Substitutions in a nanobody directed at a bacterial DUF1330 protein

The target is a bacterial protein containing a DUF1330 domain. Its site is a largely helical surface with adjoining loops, where acidic and amide side chains surround a small hydrophobic patch.

Target sequence: MPKAYVMIHLEVTNEEEFASGFASKIPGLLAEFGGKALVPRNTEVSILENQVTGRQADVHTIFEFPDRDSALAWYNSDQYQAIRPNRTNNTANTYFAIVDGVDD

The binder is a nanobody (VHH) of 119 residues, with this starting sequence: QVQLQESGGGLVQPGGSLRLSCAASGFTVGDYFMSWVRQAPGEGREWVSSIASRSDYTYYADSVKGRFTIARDNVKNTLYLLMDSLKSDDTAVYYCARHDTRRGGRTSWGQGTQVTVSS

Backbone model:
Amino acid sequence: MPKAYVMIHLEVTNEEEFASGFASKIPGLLAEFGGKALVPRNTEVSILENQVTGRQADVHTIFEFPDRDSALAWYNSDQYQAIRPNRTNNTANTYFAIVDGVDD
Amino acid sequence: QVQLQESGGGLVQPGGSLRLSCAASGFTVGDYFMSWVRQAPGEGREWVSSIASRSDYTYYADSVKGRFTIARDNVKNTLYLLMDSLKSDDTAVYYCARHDTRRGGRTSWGQGTQVTVSS
């Protein structure tokens, strides 16, 4: 079974609320579903090309899950959905996708 | 439709063992990411353990690692939590949860079963 990856690119519009209400809670919640932050949000970023109109995203993260169903279970969980507004209300221009890796 | 029915709770002495069961109907337990979550009086819900749908990987909270085992029986359509070396801090209502993978899906919860660890 291929691993699954959650790719997130977004602009933070309210850092304090985003950090305290969302980002700080993510590592523990990922672990409940076998996930981990493969690329956390404070990693050095070099933007090489950007054809997306508007602004440059502040946050570029990748979460790794053991399979697609685990990533979807995480996203749909009551625990994630309870904190999701703390992201959506405090960010803009969000890309948030689950993609499969290659089979091992 | 979707139903989760926990059983197997009870009063047990410290160091003892219990096996909790979660009988499922309306879906196949092997197709879903399943969890055990507990809640002590006056506390928030605390995640205990999870089992992945396809890969059968298991995950445990640090507080229960080495003492608890999550398992499922697809023939009986039942999720289990085998609890060994029980401590007073394990006293709680234990809930079975099914996590949906479909767009717009939600967590389905059982009614809970009480575990009390006291001398």

All structures and binding effects described here are predicted by computation rather than measured. Numbering is sequential along each chain and follows no antibody scheme. Substitutions are always in the binder and are carried forward only where stated.

1. Changing serine 50 to arginine and glycine 105 to glutamine likely disfavors complex formation strongly. Ser50 in CDR2 originally hydrogen-bonds to the backbone of target Glu32, while Gly105 in CDR3 only grazes target Asn76. The variant cannot be placed reliably, so its contacts are unknown, but arginine may be too long to replace a hydroxyl so near the target backbone.

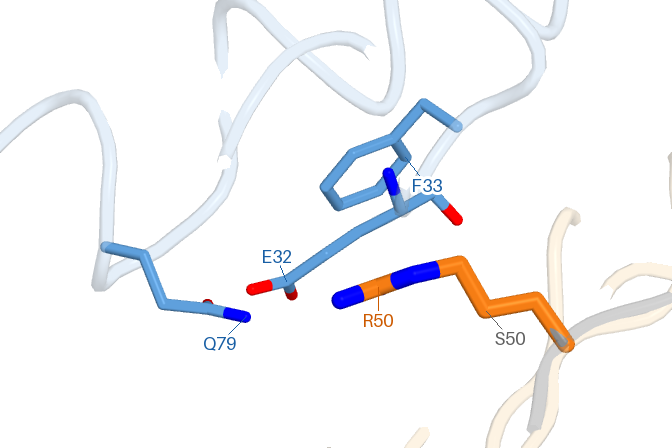
Serine 50 to arginine, overlaid on the earlier pose near target Glu32 and Phe33, with the old side chain gray, the new one orange and target residues blue. Dashes in these pictures mark polar contacts in a single prediction; the discussion ignores those that don't recur across predictions.

2. Relative to the starting design, changing arginine 54 to tryptophan and serine 55 to glycine makes the predicted interaction much weaker. In CDR2, Arg54 forms a salt bridge with target Asp69 and rests against target Met1, while Ser55 brushes target Met1 and Asp67. Tryptophan cannot supply the charge, and glycine may loosen the loop.

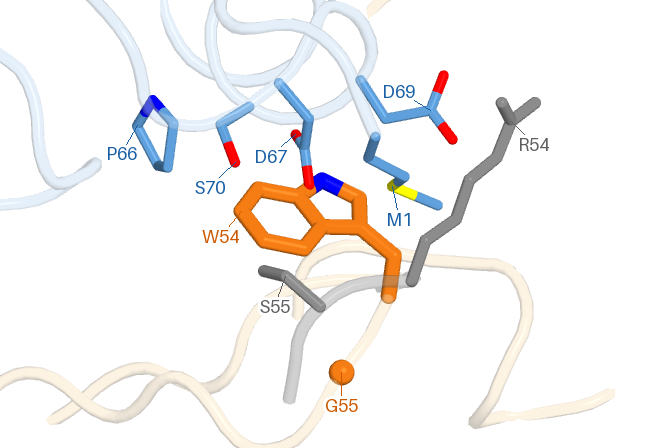
Arginine 54 to tryptophan and serine 55 to glycine, overlaid on the earlier pose near target Met1, Asp67 and Asp69.

3. Changing arginine 54 to glycine, threonine 101 to serine and arginine 102 to lysine is likely very detrimental to binding. Glycine removes the charge paired with target Asp69, and serine trims a CDR3 side chain lying against target Asp69 and Leu72. Arg102 bonds to target Asn76 through its backbone, which lysine could in principle also do.

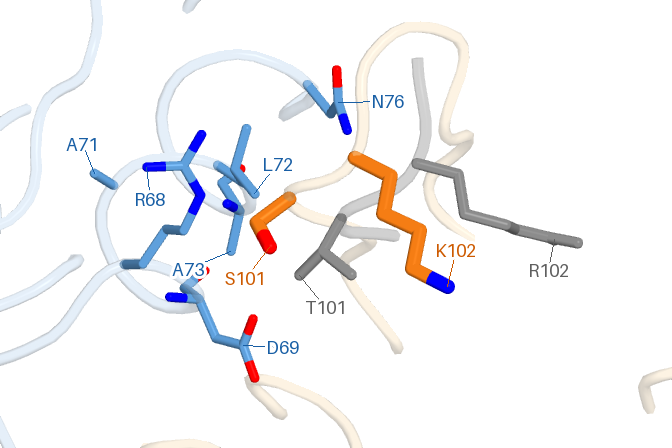
Threonine 101 to serine and arginine 102 to lysine, overlaid on the earlier pose near target Asp69, Leu72 and Asn76.

4. The variant with glycine 30 to tyrosine, tyrosine 57 to asparagine and threonine 101 to serine loses much of its predicted affinity. Gly30 in CDR1 has no lasting contact, and Tyr57 in CDR2 scarcely reaches target Pro66. Loss of the Thr101 methyl group may weaken packing, although its effect is not isolated.

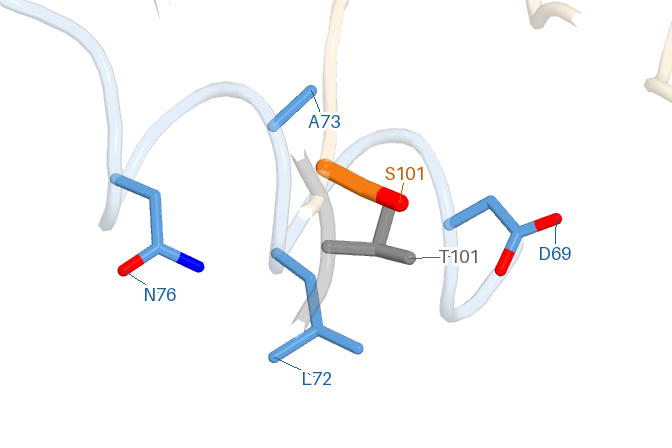
Threonine 101 to serine, with target Asp69, Leu72 and Ala73.

5. Changing threonine 101 to asparagine, glycine 105 to arginine and threonine 107 to asparagine likely disfavors complex formation greatly. Gly105 makes little contact, but Thr107 in CDR3 lies against target Asp78 and hydrogen-bonds to its backbone. Asparagine remains polar yet may lack the compact shape that suits both threonine sites.

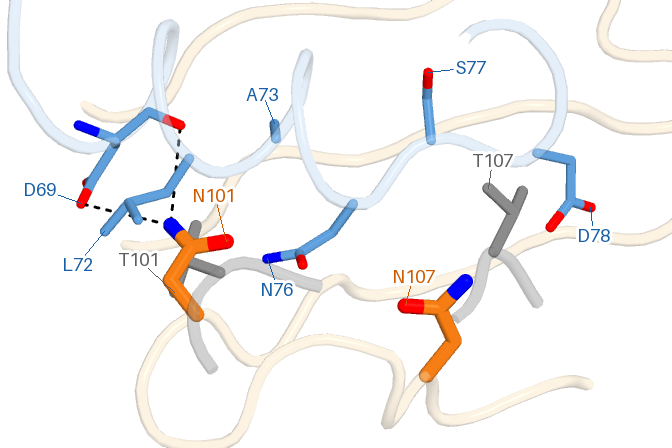
Threonines 101 and 107 to asparagine, with target Asp69, Leu72 and Asp78.

6. Relative to the starting design, changing phenylalanine 33 to asparagine, aspartate 100 to threonine and threonine 101 to leucine makes the modelled interaction far weaker. Binder Phe33 in CDR1 covers target Glu32, Phe33, Ser70 and Ala73, and the Asp100 backbone bonds to target Asn76. A small amide probably covers that patch poorly, and leucine may crowd the Thr101 site.

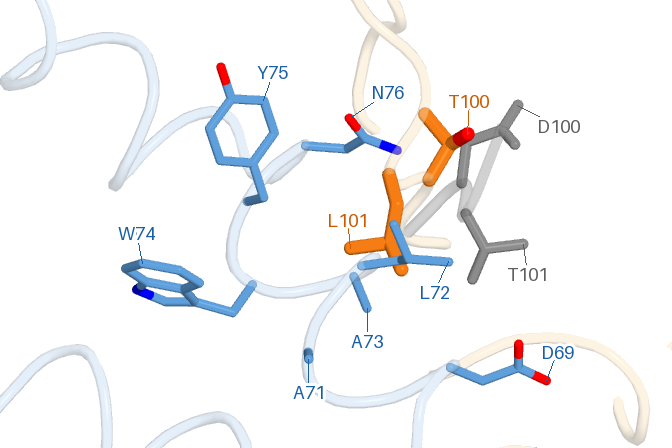
Threonine 101 to leucine and aspartate 100 to threonine, overlaid on the earlier pose near target Leu72 and Asn76.

7. Changing phenylalanine 33 to leucine, threonine 101 to glutamine and arginine 102 to threonine is likely highly detrimental to binding. Leucine is hydrophobic but lacks the flat ring that meets target Phe33 and Ala73. The CDR3 substitutions may also disturb packing at target Leu72 and the backbone bond to target Asn76.

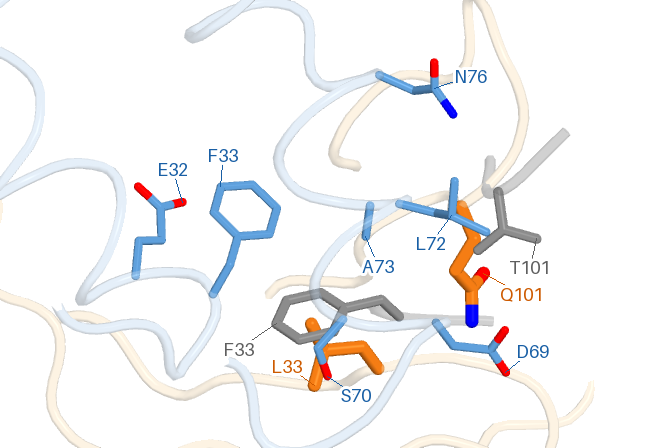
Threonine 101 to glutamine and phenylalanine 33 to leucine, with target Phe33, Leu72 and Ala73.

8. The variant with aspartate 100 to proline and threonine 107 to valine shows a large loss of computed affinity, leaving the starting sequence as the best design so far. Proline constrains the backbone and lacks an amide hydrogen, which could disrupt bonding to target Asn76. Valine preserves the shape of Thr107 but offers no hydroxyl beside target Asp78.

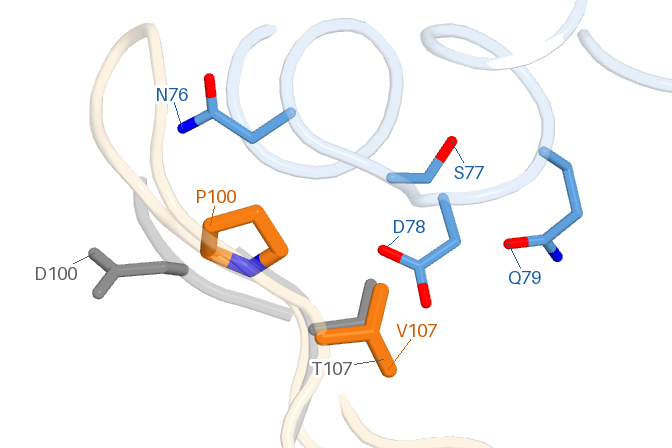
Threonine 107 to valine and aspartate 100 to proline, overlaid on the earlier pose near target Asn76 and Asp78.

9. Changing glycine 30 to arginine, histidine 99 to tyrosine and glycine 105 to arginine likely favors complex formation strongly, and all three substitutions are carried forward. In CDR3, Tyr99 keeps the histidine's contacts with target Phe33 and Ala73, extends to target Ser77 and Gln79, and hydrogen-bonds to the latter. Position 30 still has no lasting contact, and position 105 still only grazes target Asn76. The longer aromatic side chain is the most plausible contributor, but it is not tested alone, and the added positive charge may also suit this acidic surface.

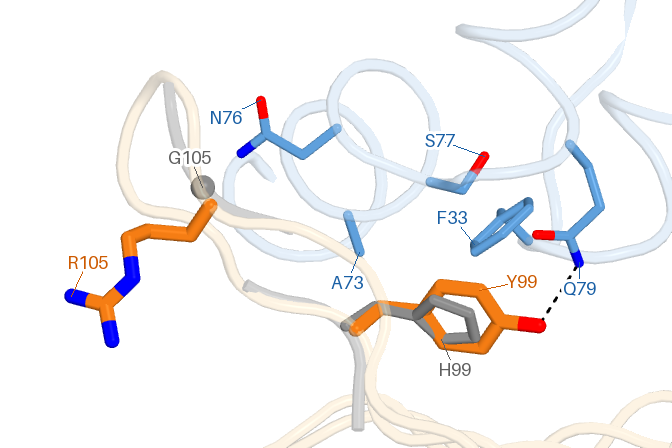
Histidine 99 to tyrosine and glycine 105 to arginine, with target Phe33, Ala73, Asn76, Ser77 and Gln79.

10. Relative to design 9, changing arginine 54 to asparagine, arginine 103 to aspartate and arginine 105 to leucine makes the predicted interaction much weaker. In design 9, Arg54 only skims target Asp69, and the other two arginines hardly meet target Asn76. These contacts do not explain the loss, which may reflect reduced positive charge.

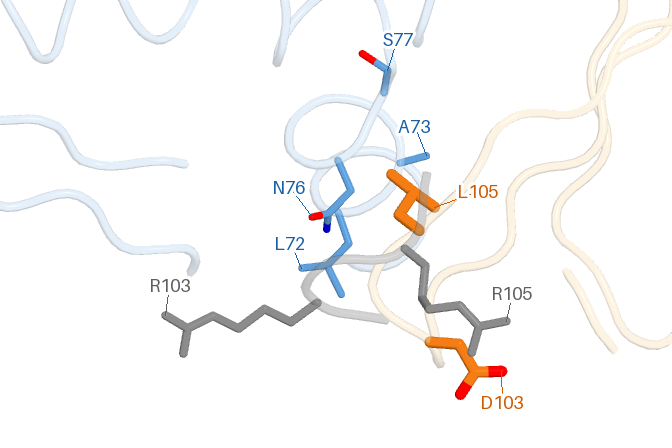
Arginine 105 to leucine and arginine 103 to aspartate, with target Asn76 and Ser77.

11. Changing serine 53 to asparagine and glycine 104 to leucine is likely very detrimental to binding. Ser53 in CDR2 has marginal contact with target Asp69, as does Gly104 in CDR3 with target Asn76. The contacts offer no clear cause, though larger residues might crowd the interface or reshape the loops.

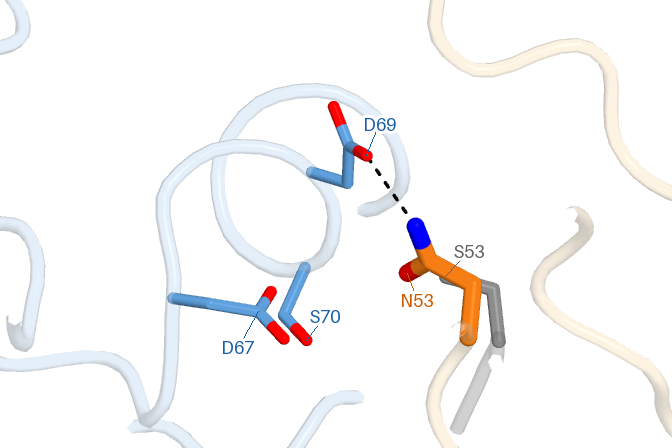
Serine 53 to asparagine, with target Asp67, Asp69 and Ser70.

12. The variant with aspartate 100 to serine, arginine 102 to leucine and threonine 107 to asparagine is expected to lose affinity sharply. The backbones of Asp100 and Arg102 bond to target Asn76, while Thr107 now engages target Asp78 through both backbone and side chain. The substitutions may shift CDR3 out of this arrangement.

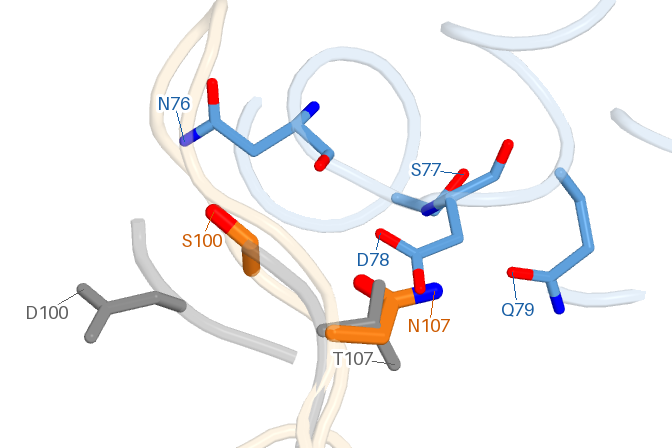
Threonine 107 to asparagine and aspartate 100 to serine, overlaid on the earlier pose near target Asn76 and Asp78.

13. Changing tyrosine 59 to alanine, aspartate 100 to phenylalanine and arginine 105 to asparagine likely disfavors complex formation severely. Tyr59 in CDR2 rests on target Gly34, which alanine is probably too short to reach. Near target Asn76, phenylalanine adds bulk and asparagine removes a positive charge.

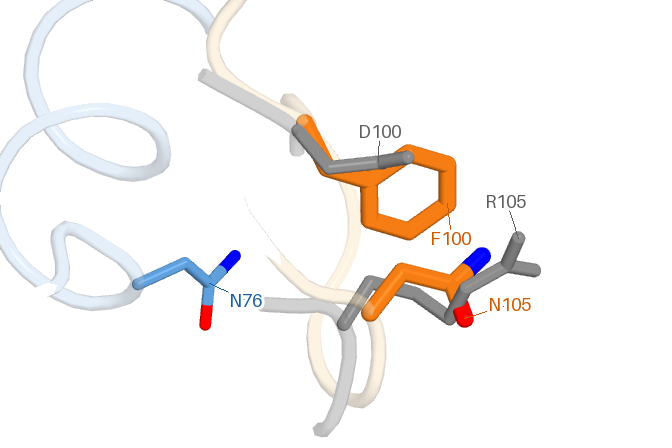
Aspartate 100 to phenylalanine and arginine 105 to asparagine, with target Asn76.

14. Relative to the best design so far, changing arginine 106 to histidine and threonine 107 to serine makes the computed interaction far weaker. Arg106 lightly contacts target Asp78, whereas Thr107 holds it closely. Serine keeps a hydroxyl, so the missing methyl group or the lost arginine charge may matter.

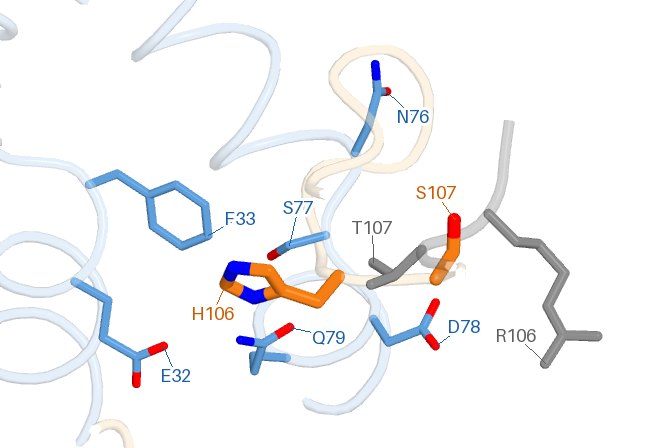
Threonine 107 to serine and arginine 106 to histidine, overlaid on the earlier pose near target Asp78.

15. Changing tyrosine 99 to phenylalanine, aspartate 100 to serine and threonine 107 to glutamine is likely highly detrimental to binding. Phenylalanine lacks the hydroxyl that bonds to target Gln79. The other substitutions may unsettle the hydrogen bonds to target Asn76 and Asp78.

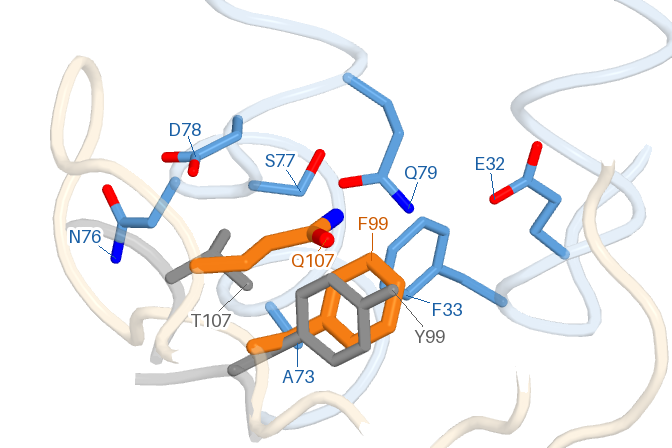
Tyrosine 99 to phenylalanine and threonine 107 to glutamine, overlaid on the earlier pose near target Asp78 and Gln79.

16. The variant with serine 50 to tyrosine, serine 53 to lysine and tyrosine 59 to asparagine loses much of its modelled affinity. Although lysine could complement target Asp69, tyrosine may not fit where Ser50 meets the backbone of target Glu32. Asparagine may also cover target Gly34 poorly.

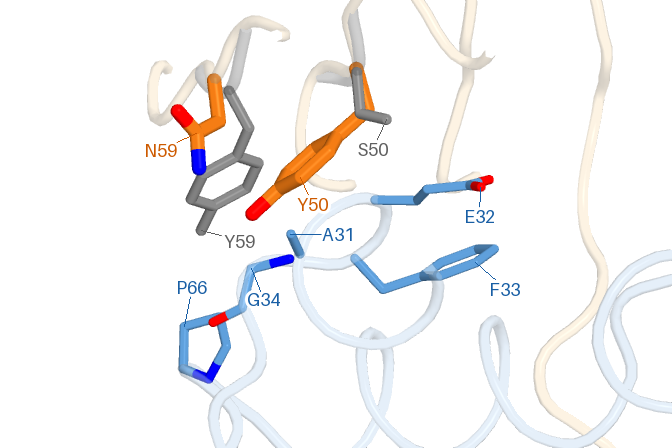
Serine 50 to tyrosine and tyrosine 59 to asparagine, overlaid on the earlier pose near target Glu32 and Gly34.

17. Changing tyrosine 57 to phenylalanine, tyrosine 99 to phenylalanine and arginine 106 to leucine likely disfavors complex formation strongly. Tyr57 and Arg106 only brush target Pro66 and Asp78, respectively. Loss of the Tyr99 hydrogen bond to target Gln79 is again a plausible cause, as is loss of charge.

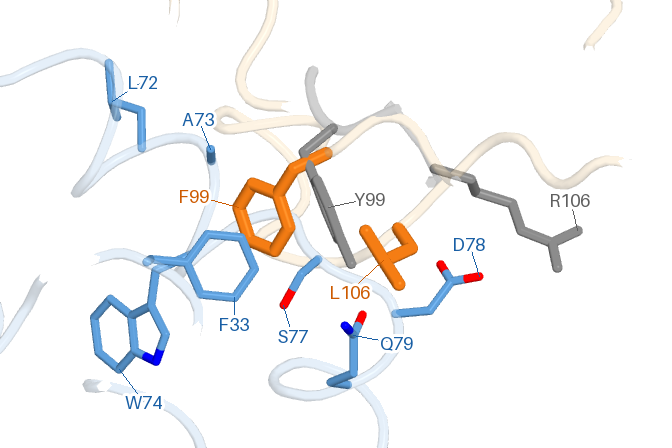
Tyrosine 99 to phenylalanine and arginine 106 to leucine, overlaid on the earlier pose near target Phe33, Asp78 and Gln79.

18. Relative to design 9, changing serine 55 to tyrosine and tyrosine 59 to methionine makes the predicted interaction stronger, and both substitutions are kept. Where serine scarcely reaches target Asp67, Tyr55 lies against it and forms a hydrogen bond. Flexible Met59 retains contact with target Gly34 and adds target Phe33, while unchanged Ser53 gains a hydrogen bond to target Asp69. Either substitution, or both, may account for the improvement.

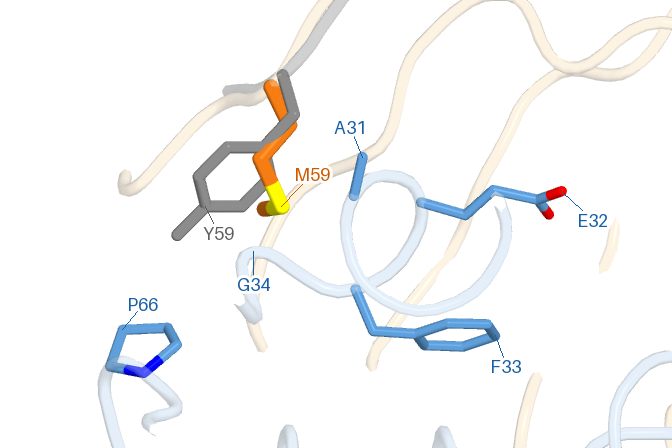
Tyrosine 59 to methionine, with target Phe33 and Gly34.

Design 18 is the best overall and is predicted to bind far better than the start. Its sequence is: QVQLQESGGGLVQPGGSLRLSCAASGFTVRDYFMSWVRQAPGEGREWVSSIASRYDYTMYADSVKGRFTIARDNVKNTLYLLMDSLKSDDTAVYYCARYDTRRGRRTSWGQGTQVTVSS

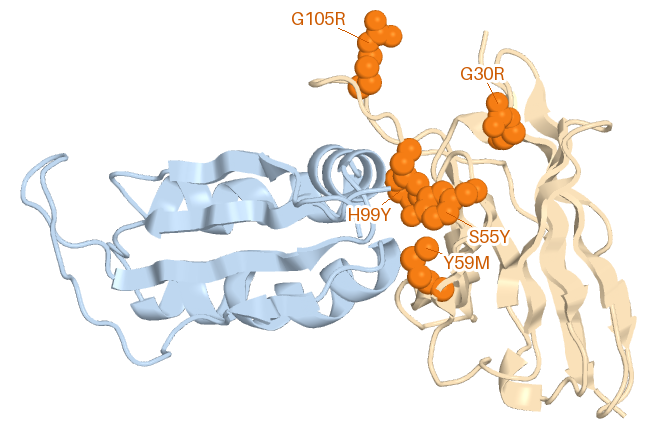
The final complex, with the target pale blue, the binder pale orange and side chains that differ from the start as orange spheres.

The predictions favor covering target Phe33 and Ala73 with aromatic or flexible hydrophobic side chains, here binder Phe33, Met59 and Tyr99, the last also bonding to target Gln79. They favor hydrogen-bond donors and positive charges opposite the acidic residues. Binder Tyr55 meets target Asp67, binder Ser53 and Arg54 meet target Asp69, binder Arg45 meets target Glu32, and binder Arg106, Thr107 and Trp109 meet target Asp78. They also favor a small Ser50, compact threonines at 101 and 107, and a CDR3 backbone that presents residues 100 to 102 to target Asn76.

The predictions disfavor designs that put bulk at binder position 50, remove the ring at 33 or the hydroxyl at 99, shorten 59 to alanine or asparagine, replace either threonine, or remove arginines near the site. Because every design combines substitutions, these preferences for individual positions remain inferences.